Scientist: The target is an HPt domain-containing protein from Malikia granosa: MEGRAMLQQYLASPGPHSLDAAPSASRQPAGLDGLVMNIVHGVAVCGDENAYRRILHQFLERYRAGVAEWRSAPADRGLVLDLAHQLKSVASYLGLERLAATAHEVDDPDASLEQIELAWQRLQATMTEALAAIAAFLSPPPGDSPG

The starting binder is an antibody Fv: VH: EVQLVESGGGLIQPGGSLRLSCAASGLTLKYSQMSWVRQAPGKGLEWVSVIAYAGFTNYADSVKGRFTISRDNSKNTLYLQMNSLRAEDTAVYYCARFGRTDHSWGQGTLVTVSS VL: DIQMTQSPSSLSASVGDRVTITCQASQDIGDDLNWYQQKPGKAPKLLIYDASRLQTGVPSRFSGSGSGTDFTFTISSLQPEDIATYYCQQDKIIPLTFGQGTRLEIK

Where do they meet?

Colleague: On a largely helical surface. Heavy CDR-H2 covers a patch around target Ile55, Tyr63 and Leu83, CDR-H3 arginines pair with target Asp82 and Asp107, and light CDR-L3 lies along target His85, Ser89 and Tyr93. Numbering is sequential along each chain. Every structure and outcome here is computed, and none is measured.

Scientist: Is this binder improved by heavy Phe56Leu?

Colleague: It appears not; predicted binding worsens. The CDR-H2 phenylalanine rests against target Ile55, Gln58, Tyr63 and Val90, while leucine keeps only Ile55 and Val90. In this pose, the smaller side chain probably cannot span the patch.

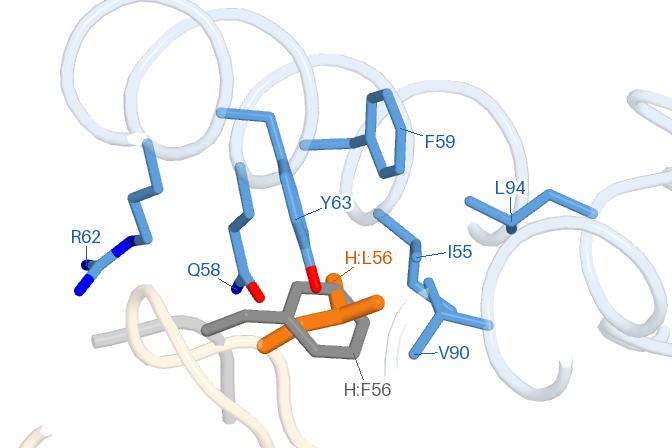
Heavy Phe56Leu near target Ile55, Gln58, Tyr63 and Val90, with the old side chain gray, the new one orange and target residues blue. Throughout, dashed lines are the polar contacts of just the one model drawn; the discussion ignores those that don't recur across predictions.

Scientist: Consider light Lys92Tyr. Does it raise, lower or preserve binding?

Colleague: It preserves predicted binding. This CDR-L3 position gives up a hydrogen bond involving backbone with target Ser89 and touches target Ala25 instead, apparently an even trade. Lysine stays.

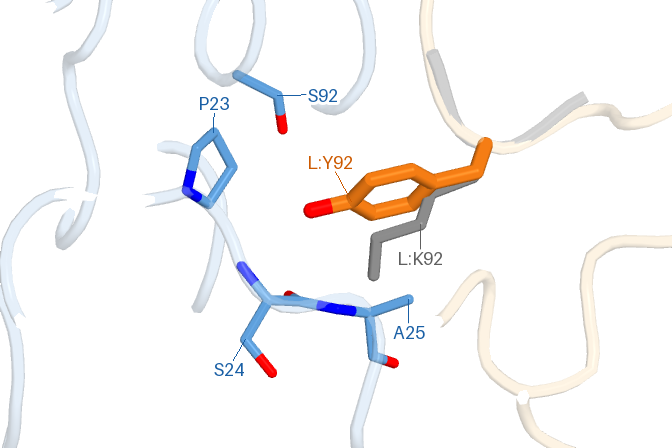
Light Lys92Tyr near target Ala25 and Ser92, with the old binder laid onto the new pose.

Scientist: Does heavy Gly55Ser leave affinity intact?

Colleague: Yes, modelled affinity is about the same. The CDR-H2 glycine only grazes target Arg62, and serine grazes Arg62 and Gln58. There seems to be room for a small side chain but little to gain, so glycine stays.

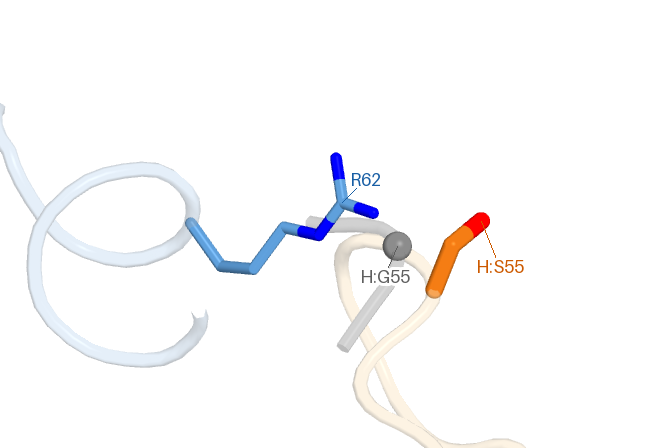
Heavy Gly55Ser beside target Arg62.

Scientist: Is the light Ile94Trp variant a better binder than the incumbent?

Colleague: Yes, it is predicted to be better, and it becomes the incumbent. Isoleucine in CDR-L3 touches target Tyr93 and makes a backbone hydrogen bond with Ser89. Tryptophan loses that bond but spreads across target Ser89, Val90 and Tyr93. Its broad ring likely buries more of this partly hydrophobic surface.

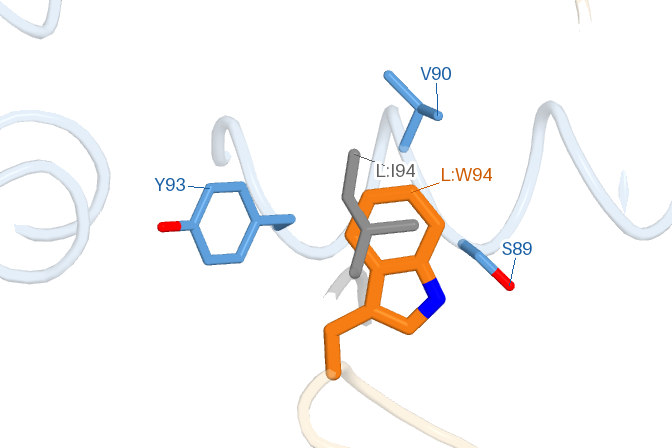
Light Ile94Trp with target Ser89, Val90 and Tyr93.

Scientist: Does heavy Tyr53Phe improve on that?

Colleague: It appears not; predicted binding is far worse. This CDR-H2 tyrosine lies against target Tyr63 and Leu83 and hydrogen-bonds to Glu69. Phenylalanine keeps Leu83 and the backbone bond with target Gln86, and touches Glu69 and Trp70, but the Glu69 bond and Tyr63 contact vanish as the pose shifts. Only a hydroxyl is removed, which suggests it helps seat the ring.

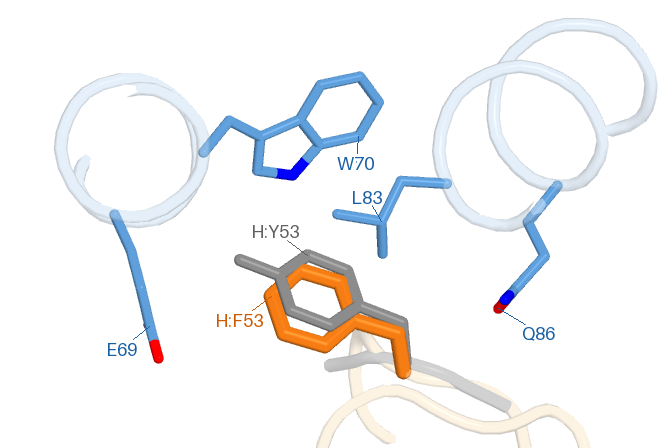
Heavy Tyr53Phe among target Glu69, Trp70, Leu83 and Gln86, with the old binder laid onto the new pose.

Scientist: Consider light Ile93Tyr. Which way does binding go?

Colleague: Sharply down, in the prediction. Isoleucine in CDR-L3 sits against target Ser92, whereas tyrosine finds no lasting partner. The pose moves, and heavy Tyr53 loses target Tyr63. The larger ring may be hard to accommodate with the surrounding loops as they stand.

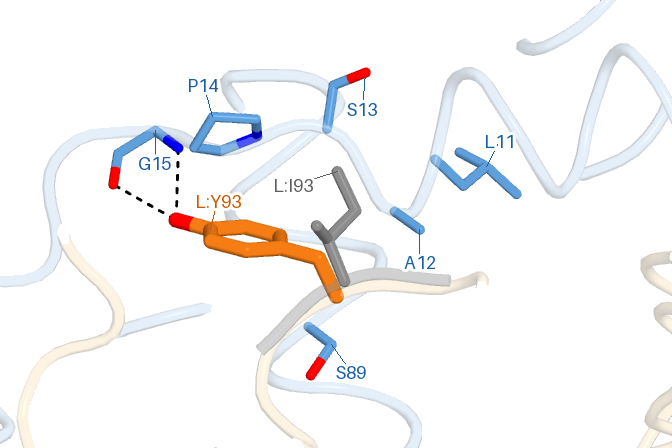
Light Ile93Tyr near target Leu11 to Gly15 and Ser89, with the old binder laid onto the new pose.

Scientist: Does affinity survive heavy Ser32Gln?

Colleague: Not fully; predicted affinity drops. The CDR-H1 serine skims target Gln86, and glutamine skims Asp82 as well without gripping either. Heavy Arg100 stops leaning on target Asp82, so the longer side chain may disturb its neighbors.

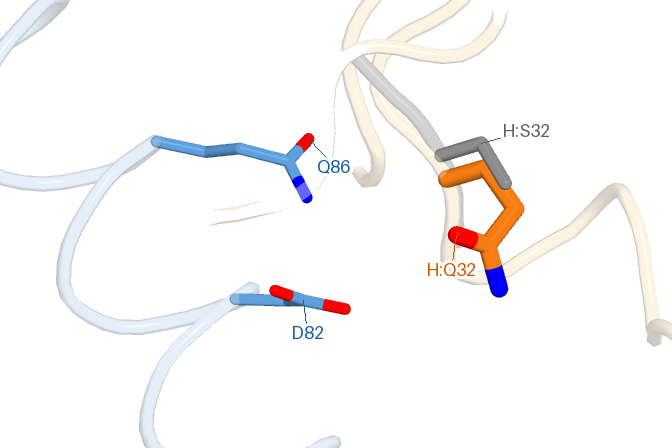
Heavy Ser32Gln beside target Asp82 and Gln86.

Scientist: Is light Asp31Glu better than the incumbent?

Colleague: No, it is predicted to bind more poorly. The CDR-L1 aspartate just brushes target His104, and glutamate, with the same charge, makes no consistent contact. Light Trp94 also loses target Tyr93, but the contacts don't explain how so peripheral a mutation does that.

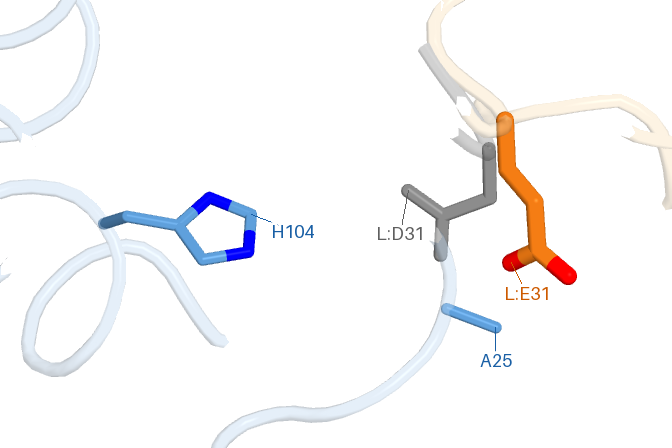
Light Asp31Glu near target Ala25 and His104.

Scientist: Is the binder improved by heavy Ala52Asp/Phe56Leu together with light Ile93Tyr?

Colleague: It appears so; predicted binding rises, and this is the new incumbent. In CDR-H2, Ala52 touches target Gln86, while Asp52 hydrogen-bonds to target Tyr63. Leu56 keeps target Gln58, Phe59 and Val90 but lets go of Ile55 and Tyr63. Light Tyr93 now rests on target Ser92, as isoleucine does.

The leucine and tyrosine mutations each hurt alone in earlier backgrounds. Here the pose shifts, with heavy Ala54 reaching target Tyr63, so the new arrangement may suit them. No single mutation can take the credit.

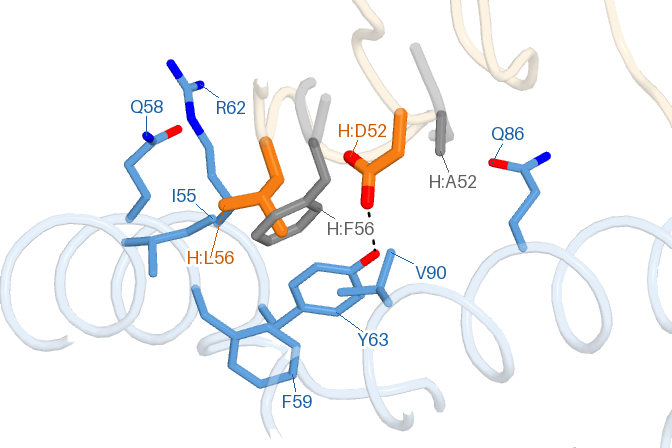
Heavy Ala52Asp/Phe56Leu near target Gln58, Phe59, Tyr63, Gln86 and Val90.

Scientist: Consider light Asp91Asn. Is binding raised, lowered or preserved?

Colleague: It is predicted to fall steeply. The CDR-L3 aspartate hydrogen-bonds to target His85, and with asparagine no reliable pose emerges. The two are similar in size, so the charge or the hydrogen-bonding pattern may matter, but there are no dependable new contacts to inspect.

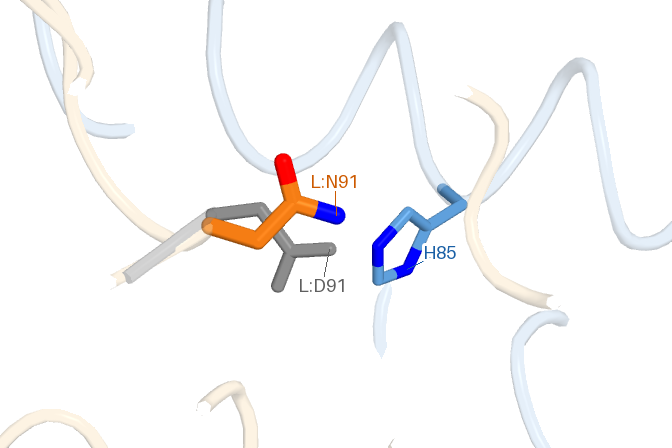
Light Asp91Asn beside target His85, with the variant laid onto the earlier design's pose.

Scientist: Does light Pro95Ile leave affinity intact?

Colleague: Predicted affinity actually increases, making this the incumbent. The CDR-L3 proline has no stable contact, while isoleucine nestles against target Tyr93. The pose shifts, and heavy Leu56 gains target Arg62 and Tyr63. Added hydrophobic contact and a backbone freed from proline's ring may both help, even though heavy Lys64 now approaches the like-charged target Arg54.

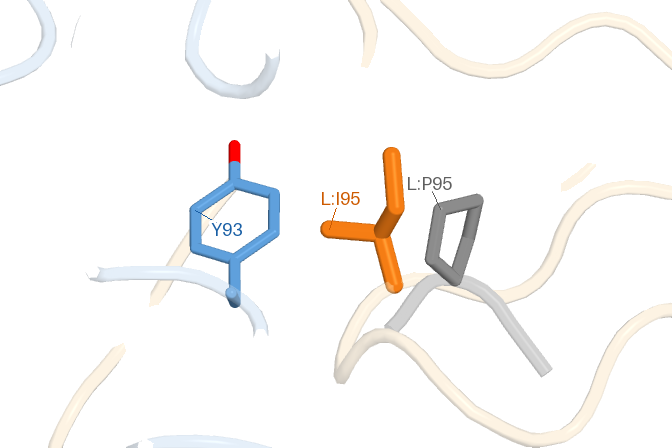
Light Pro95Ile with target Tyr93.

Scientist: Is the heavy Asp52Ala variant a better binder than the incumbent?

Colleague: No, they are predicted to be on par. Alanine loses the hydrogen bond to target Tyr63 and only grazes Gln86. Heavy Tyr53 loses some contacts, while light Gln27 gains a hydrogen bond to target His41, perhaps compensating. Aspartate stays, but seems dispensable in this background.

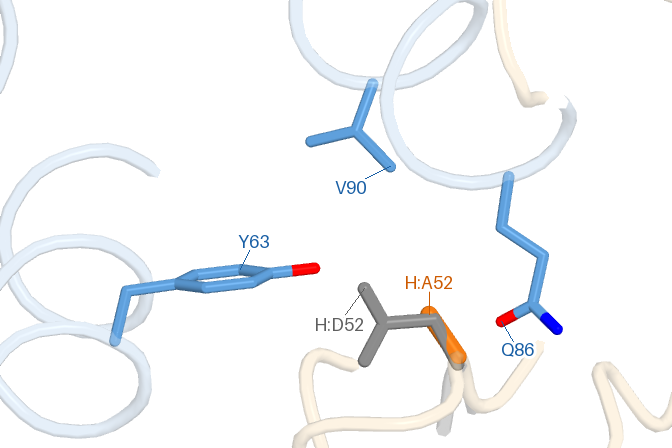
Heavy Asp52Ala near target Tyr63, Gln86 and Val90.

Scientist: Is the binder improved by heavy Tyr53Val/Ala54Tyr with light Trp94Lys?

Colleague: It appears not; predicted binding is much worse. Val53 keeps target Leu83 and Gln86 but loses Tyr63 and Trp70, including tyrosine's hydrogen bond to Trp70. Tyr54 extends alanine's contact with target Tyr63 to Arg62, Leu87 and Val90. Light Lys94 keeps a backbone bond with target Ser89 but gives up tryptophan's coverage of Ile55, Ser89, Val90 and Tyr93. The new ring probably cannot make up for the lost ones, though the effects can't be separated.

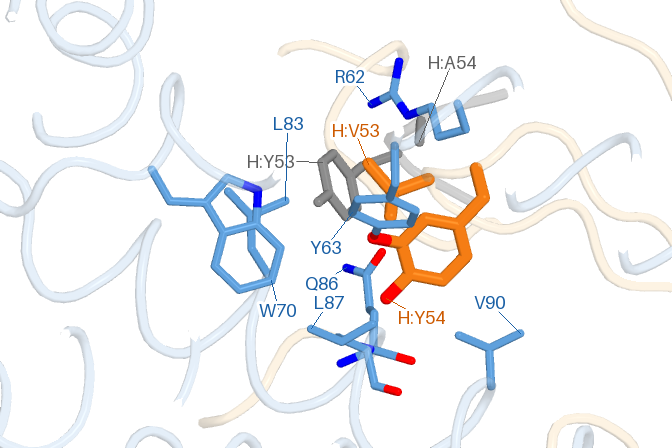
Heavy Tyr53Val/Ala54Tyr among target Arg62, Tyr63, Trp70, Leu83, Gln86, Leu87 and Val90.

Scientist: Consider heavy Tyr53Ile/Leu56Asp with light Trp94Ile. What happens to binding?

Colleague: Predicted binding falls a long way, and no trustworthy pose is found. The variant removes the same aromatic side chains and puts a charge where heavy Leu56 meets target Gln58, Phe59, Arg62 and Tyr63. Lost packing and the cost of burying a carboxylate are plausible causes, but neither is isolated.

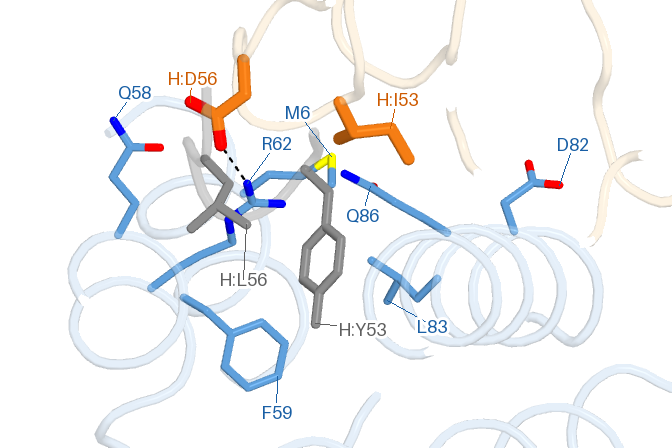
Heavy Tyr53Ile/Leu56Asp near target Gln58, Phe59, Arg62, Leu83 and Gln86.

Scientist: Which design is best overall?

Colleague: The one carrying heavy Ala52Asp/Phe56Leu and light Ile93Tyr/Ile94Trp/Pro95Ile. It is predicted to bind far better than the start, with a confidently modelled interface.

Its sequence is: VH: EVQLVESGGGLIQPGGSLRLSCAASGLTLKYSQMSWVRQAPGKGLEWVSVIDYAGLTNYADSVKGRFTISRDNSKNTLYLQMNSLRAEDTAVYYCARFGRTDHSWGQGTLVTVSS VL: DIQMTQSPSSLSASVGDRVTITCQASQDIGDDLNWYQQKPGKAPKLLIYDASRLQTGVPSRFSGSGSGTDFTFTISSLQPEDIATYYCQQDKYWILTFGQGTRLEIK

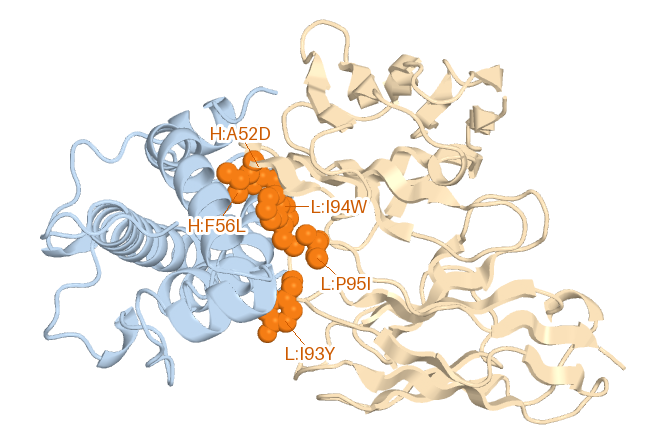
The whole final complex, with the target pale blue, the binder pale orange and side chains that differ from the start as orange spheres.

Scientist: What does this target want from a binder?

Colleague: The predictions favor tyrosine at heavy 53, with its ring among target Tyr63, Trp70 and Leu83 and its hydroxyl free to hydrogen-bond. They favor tryptophan at light 94 and a hydrophobic residue at light 95, together covering the surface around target Val90 and Tyr93. Heavy 56 suits a hydrophobic side chain, but its best size, like that of light 93, depends on the surrounding mutations.

Around that core, heavy Tyr31 and Gln33 meet target Gln86, and heavy Arg97 and Arg100 form salt bridges with target Asp82 and Asp107, though no variant tests these positions. Heavy 52, heavy 55 and light 92 tolerate the alternatives tried.

The predictions argue against lengthening heavy Ser32 or light Asp31, and against neutralizing light Asp91, even though it is not among the final design's main contacts. They also disfavor stripping the hydroxyl from heavy Tyr53, or replacing that residue and light Trp94 together with nonaromatic side chains.